The target here is a helix-turn-helix domain protein from *Pelotomaculum* sp. PtaB.Bin104, a small, mostly helical fold of a kind often found in DNA-binding proteins. The binder is a nanobody, a single antibody domain that reaches its target mainly through three loops, CDR1 to CDR3. Residues in both chains are numbered straight along the sequence shown, not by an antibody scheme.

Target sequence: MGKKLTVSMARKEFFNNLVSEWSLYEAIKRKRLPAVHIGRRVLLDEDSLRIWWERQQEDSVKQTESIGYGKIRRIQ

Starting design: QVQLQESGGGLVQPGGSLRLSCAASGDLSNVGAMGWYRQAPGHQRELVAVKFSGGITSYTESVKGRFTISRDNARKMVYLQMNSLKPEDTAVYYCNAQLPVHLDDGFRIALYWGQGTQVTVSS

Everything below, structures and binding effects alike, was computed; the effects are plausible, but they are predictions and not measurements.

In its modelled pose, the starting design lay against two helical stretches of the target, one around Phe14 and the other running from Glu46 to Ser60. From CDR2, the binder's Phe52 packed on the target's Phe14, Phe15, Arg50 and Trp53, while Ser53 and Gly54 hydrogen-bonded to the backbone near Phe14. From CDR3, Phe107 sat among Val19, Ser23, Trp52 and Gln56, and Ile109 covered Trp53, Gln56 and Gln57. Each candidate below changed the incumbent, meaning the best design so far, by one or two mutations.

## Ile109 to Pro

Scoring Ile109 to Pro suggested poorer binding to the target, so the starting design remained the incumbent. Ile109, late in CDR3, had packed on the target's Trp53, Gln56 and Gln57. With proline the model settled on no reliable pose, so the new contacts can't be read. Proline is smaller and more rigid than isoleucine, but the old contacts alone don't show why the swap should hurt.

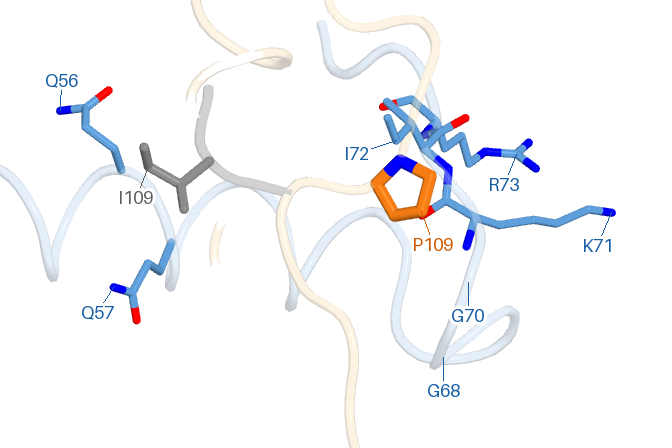
Ile109 to Pro, laid onto the starting design's pose, with the old side chain in gray, the new one in orange and target residues, including Gln56, Gln57 and Lys71, in blue. Throughout, dashed lines are the polar contacts of just the one model drawn; the description keeps to bonds found in a majority of the models.

## Leu103 to Pro with Ile109 to Val

The predicted outcome of Leu103 to Pro plus Ile109 to Val was a large loss of binding, and the incumbent stayed. Leu103, in the middle of CDR3, had no steady contact with the target, whereas Ile109 packed on Trp53, Gln56 and Gln57. Valine is only slightly smaller than isoleucine, so the proline may have done more of the damage by stiffening the loop. The pair was tested together, though, and no dependable pose came back to settle it.

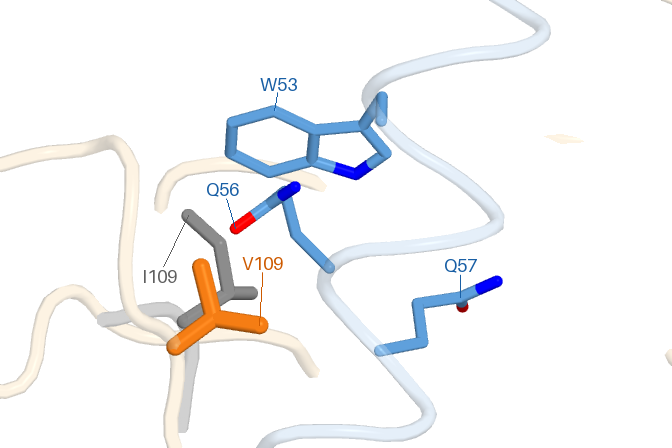
Ile109 to Val, drawn with the target's Trp53, Gln56 and Gln57.

## Ala33 to Thr

Introducing Ala33 to Thr gave a predicted decline in binding, and the incumbent was kept. Ala33, in CDR1, was a small nonpolar residue resting on the target's Trp53. Threonine is bulkier and carries a polar hydroxyl, which may suit a spot against that aromatic ring less well. The model gave no trustworthy pose for the replacement, so this remains an inference.

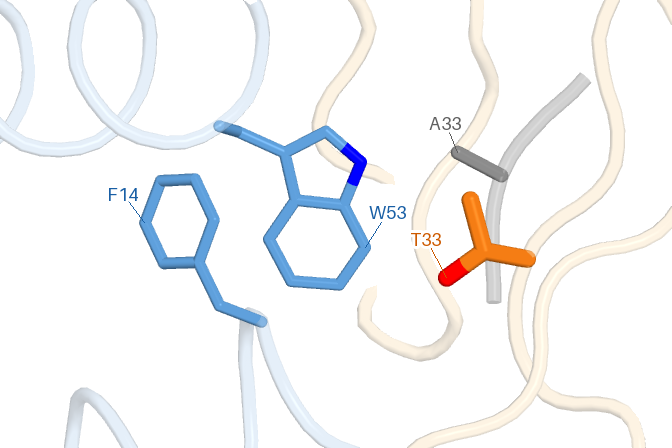
Ala33 to Thr, drawn with the target's Phe14 and Trp53.

## Pro100 to Leu

Curator note: with Pro100 to Leu in place, the binder was predicted to bind the target about the same, and the incumbent stood. Pro100, early in CDR3, had only grazed the target's Leu18 and Trp53. Leucine packed on both, and on Val19 too. The binder also shifted in the model, and Phe107 lost its packing on the target's Ser23, which may have offset the new greasy contacts.

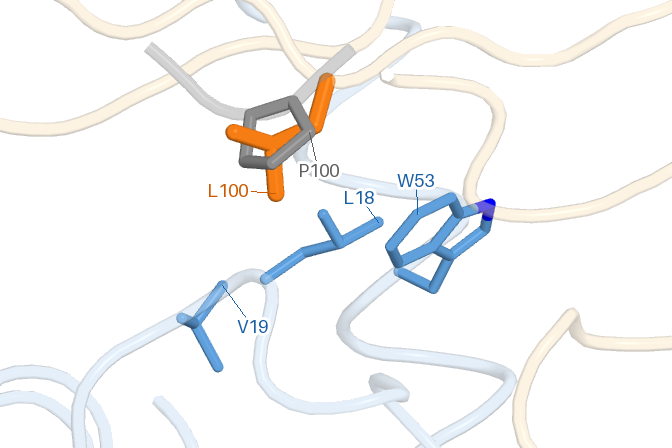
Pro100 to Leu, drawn with the target's Leu18, Val19 and Trp53.

## Ile56 to Gly with Phe107 to Tyr

The variant with Ile56 to Gly and Phe107 to Tyr was predicted to lose affinity for the target, so the incumbent held. In CDR2, Ile56 had packed on the target's Phe14 and Glu46; in CDR3, Phe107 had packed on Val19, Ser23, Trp52 and Gln56. Glycine has no side chain with which to cover Phe14, and tyrosine adds a polar hydroxyl to a largely greasy contact. Either could have hurt, and this candidate can't separate them.

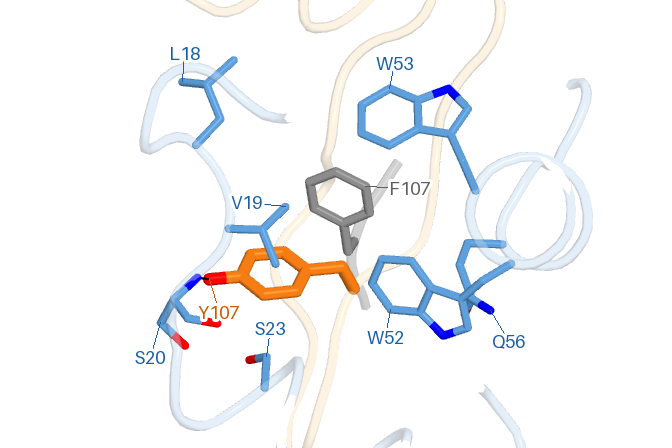
Phe107 to Tyr, drawn with target residues including Val19, Ser23, Trp52 and Gln56.

## Leu103 to Trp

The Leu103 to Trp variant of the binder kept its predicted affinity, more or less, and the incumbent was unchanged. Neither the leucine nor the much larger tryptophan made steady contact with the target. The pose did shift: Pro100 now packed on the target's Trp53, and the backbone of Ile109 hydrogen-bonded to Ser60. Those extra contacts brought no predicted benefit.

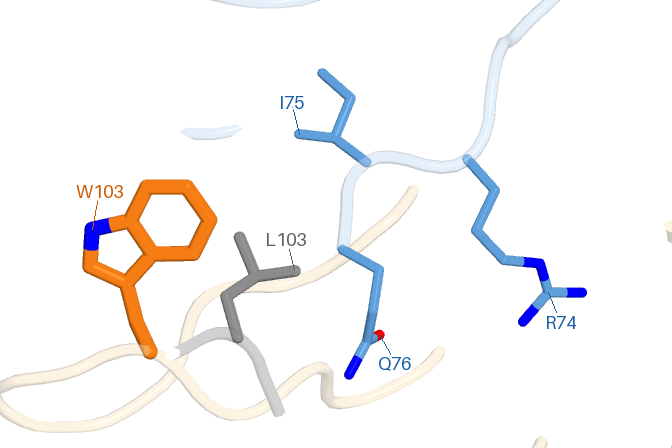
Leu103 to Trp, drawn with the target's Arg74, Ile75 and Gln76.

## Ser58 to Val

Scoring Ser58 to Val suggested essentially unchanged binding, and the incumbent stayed. Ser58, at the end of CDR2, had hydrogen-bonded to the target's Arg50. Valine can't make that bond with its side chain, but it packed on the same arginine. One modest contact seems to have replaced another.

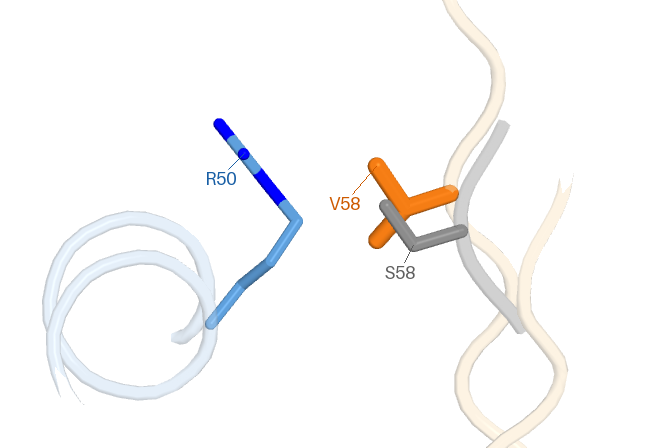
Ser58 to Val, drawn with the target's Arg50.

## Phe52 to Leu with Asp104 to Gly

The predicted outcome of Phe52 to Leu plus Asp104 to Gly was a loss of binding, and the incumbent was retained. Phe52, in CDR2, had packed on the target's Phe14, Phe15, Arg50 and Trp53, while Asp104, in CDR3, touched nothing steadily. Leucine is greasy but lacks the aromatic ring, so the loss may have come mostly from position 52. The two mutations were never separated, and the model offered no pose worth reading.

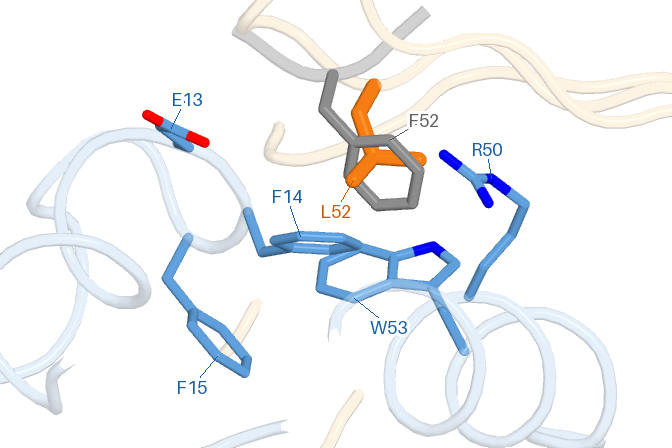
Phe52 to Leu, drawn with the target's Glu13, Phe14, Phe15, Arg50 and Trp53.

## His102 to Tyr

Introducing His102 to Tyr brought no real shift in predicted binding, and the incumbent carried on. His102, in CDR3, had lightly touched the target's Leu18 and Ser23. Tyrosine's side chain hydrogen-bonded to the backbone of Ser20 instead, the pose moved, and the backbone of Ile109 picked up a bond to Ser60. Two added hydrogen bonds did not translate into a predicted gain.

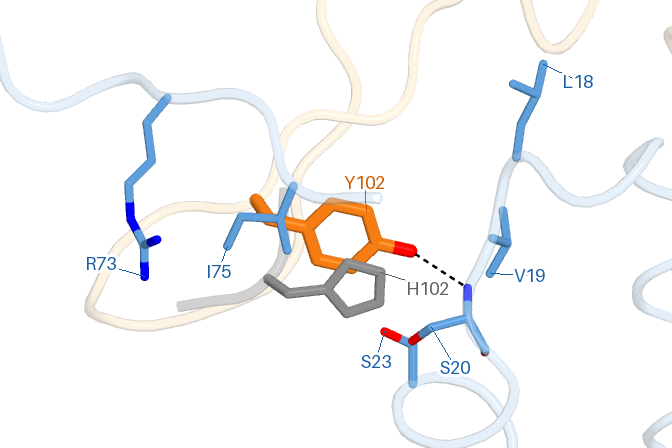
His102 to Tyr, drawn with target residues including Leu18, Ser20 and Ser23.

## Phe107 to Tyr

Curator note: with Phe107 to Tyr as the only mutation, the binder was predicted to bind the target worse, and the incumbent stayed. The phenylalanine had packed on the target's Val19, Ser23, Trp52 and Gln56. Tyrosine keeps the ring but adds a hydroxyl, which may be poorly accommodated there. This single change was enough for a loss, so it could account for the earlier pairing with Ile56 to Gly, although glycine's share is still unknown.

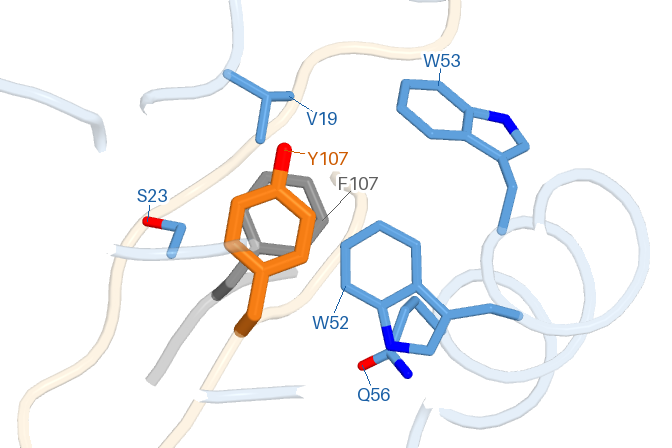
Phe107 to Tyr, drawn with the target's Val19, Ser23, Trp52, Trp53 and Gln56.

## Asn30 to Pro with Thr57 to Val

The variant with Asn30 to Pro and Thr57 to Val was predicted to keep roughly the affinity of the incumbent, which stayed in place. Position 30, in CDR1, only brushed the target's Leu18 before and after; position 57, in CDR2, had no steady contact either way. Elsewhere, Pro100 packed on Val19 and Trp53, and His102 hydrogen-bonded to the backbone of Leu18, while Phe107 lost its packing on Ser23. The mutated residues sat at the edge of the interface or off it, which fits the flat result.

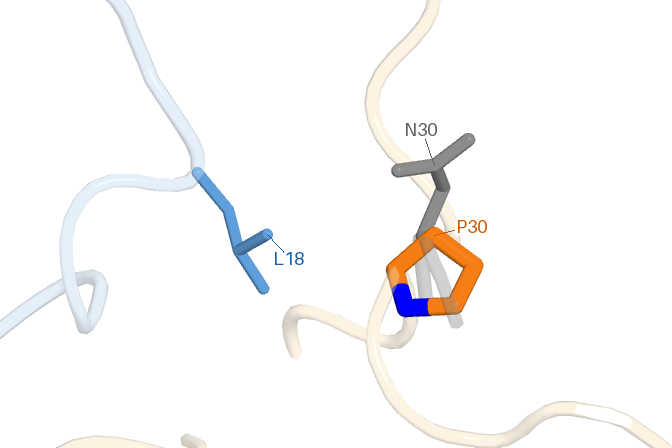
Asn30 to Pro, drawn with the target's Leu18.

## Pro100 to Val

The Pro100 to Val variant of the binder gained predicted affinity and became the new incumbent. Valine packed on the target's Trp53, which the proline had barely met. His102 now hydrogen-bonded to the backbone of Leu18 and Ile109's backbone to Ser60, while Gln98 lost its packing on Trp53. Leucine at position 100 had touched more of the target without any gain, so contact alone doesn't explain the result; valine's compact shape may simply suit the spot better.

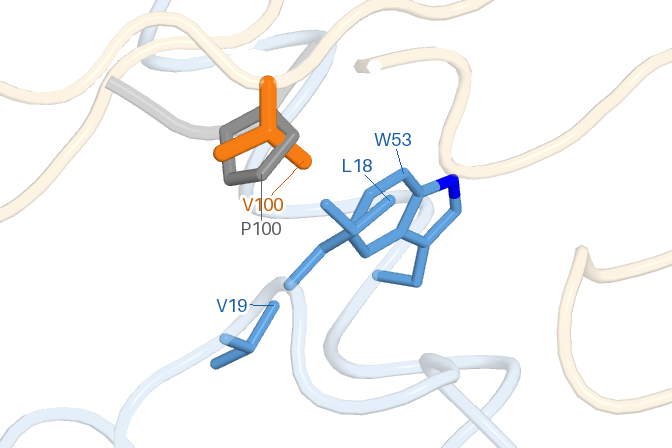
Pro100 to Val, drawn with the target's Leu18, Val19 and Trp53.

## Ser58 to Phe with Ile109 to Val

Scoring Ser58 to Phe plus Ile109 to Val suggested better binding, and this pair was carried forward on top of Val100. Phe58 gave up the serine's hydrogen bond to the target's Arg50 but packed on Phe14, Glu46, Asp47 and Arg50. Val109 kept its predecessor's contacts with Trp53, Gln56, Gln57 and Ser60. The broad new aromatic surface at position 58 is the likelier source of the gain, but the mutations were not tested apart.

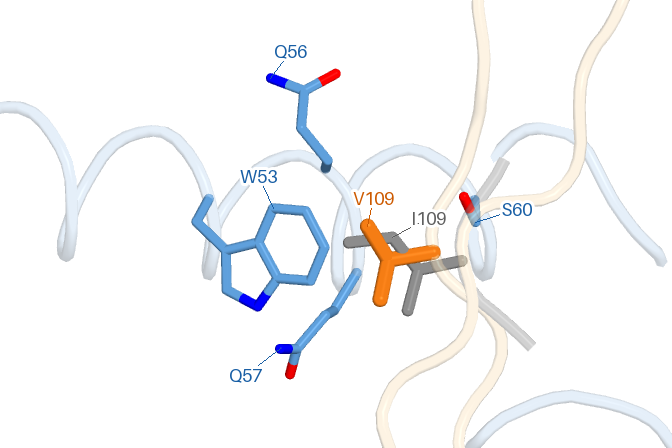
Ile109 to Val, drawn with the target's Trp53, Gln56, Gln57 and Ser60.

## Leu103 to Ile

The predicted outcome of Leu103 to Ile was no real change in binding, so the incumbent stayed. Leucine and isoleucine are greasy side chains of the same size, and neither made steady contact with the target. A quiet swap at a position facing away from the interface fits that result.

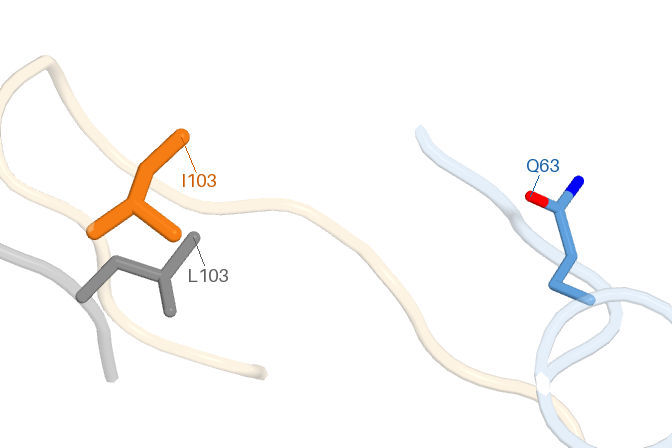
Leu103 to Ile, drawn with the target's Gln63.

## Val109 to Pro

Introducing Val109 to Pro gave a predicted improvement, and the candidate became the incumbent. Proline still packed on the target's Trp53, Gln56 and Gln57, though the backbone bond to Ser60 disappeared. Tyr37, a framework residue of the binder, now hydrogen-bonded to Glu54 and Gln57. Ala33 and Val100 lost their packing on Trp53, and Ile56 lost its packing on Glu46. The polar contacts from Tyr37 may have outweighed these losses. Proline had hurt at this position in the starting design, so its effect appears to depend on the surrounding residues.

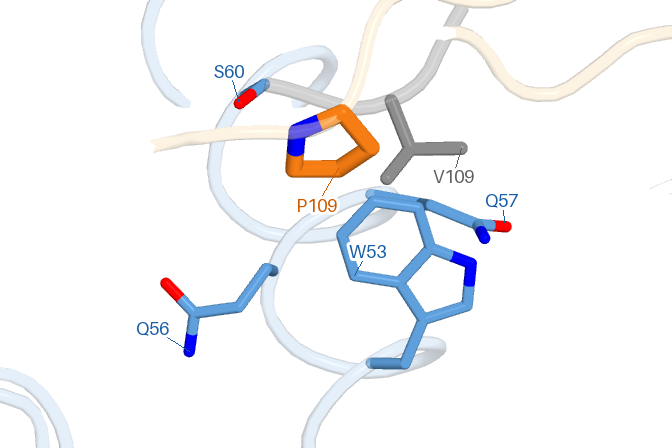
Val109 to Pro, drawn with the target's Trp53, Gln56, Gln57 and Ser60.

## Ile56 to Asp

Curator note: with Ile56 to Asp in place, the binder was predicted to bind the target far worse, and the incumbent was kept. Ile56 had packed on the target's Glu13 and Phe14, with a backbone hydrogen bond to Glu13. Aspartate swaps a greasy side chain for a negative charge beside an acidic residue, so repulsion is a likely cause, though no reliable pose was available to confirm it.

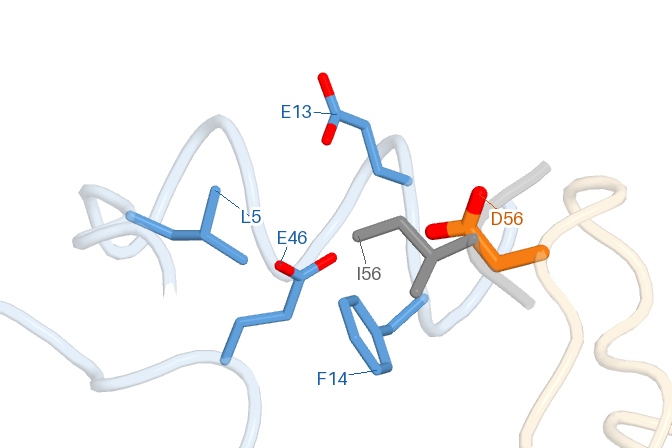
Ile56 to Asp, drawn with the target's Leu5, Glu13, Phe14 and Glu46.

## The final design

The overall best was the candidate carrying Phe58, Val100 and Pro109, predicted to bind far better than the starting design.

Final design: QVQLQESGGGLVQPGGSLRLSCAASGDLSNVGAMGWYRQAPGHQRELVAVKFSGGITFYTESVKGRFTISRDNARKMVYLQMNSLKPEDTAVYYCNAQLVVHLDDGFRPALYWGQGTQVTVSS

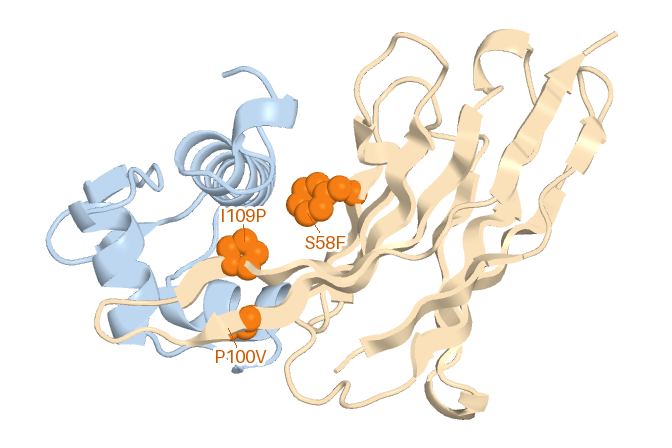
The whole final complex, with the target in pale blue, the binder in pale orange and the side chains that differ from the start as orange spheres.

## What this target wants from a binder

The predictions favor a greasy, partly aromatic surface laid across the target's Phe14, Arg50 and Trp53, with polar contacts around it. In CDR2, Phe52 and Ile56 cover Phe14, and Ser53 and Gly54 hydrogen-bond along the nearby backbone. An acid at 56 looks especially costly beside Glu13. Leucine at 52 came out worse, but only alongside a second mutation. At 58, a large aromatic looks promising, though its gain was shared with a change at 109; valine there was neutral.

In CDR3, position 107 calls for phenylalanine, not tyrosine, and position 100 favored valine over proline, with leucine no better than proline. Proline at 109 paid off only in the later design, so it is best judged in context. Gln98 and Tyr37 add hydrogen bonds to the helix carrying Trp53. At 33, small alanine was preferred to threonine. Position 103 tolerated isoleucine and tryptophan, so it offers little to gain, and proline there was part of a badly losing pair. Finally, extra contacts in a model did not reliably mean better predicted binding.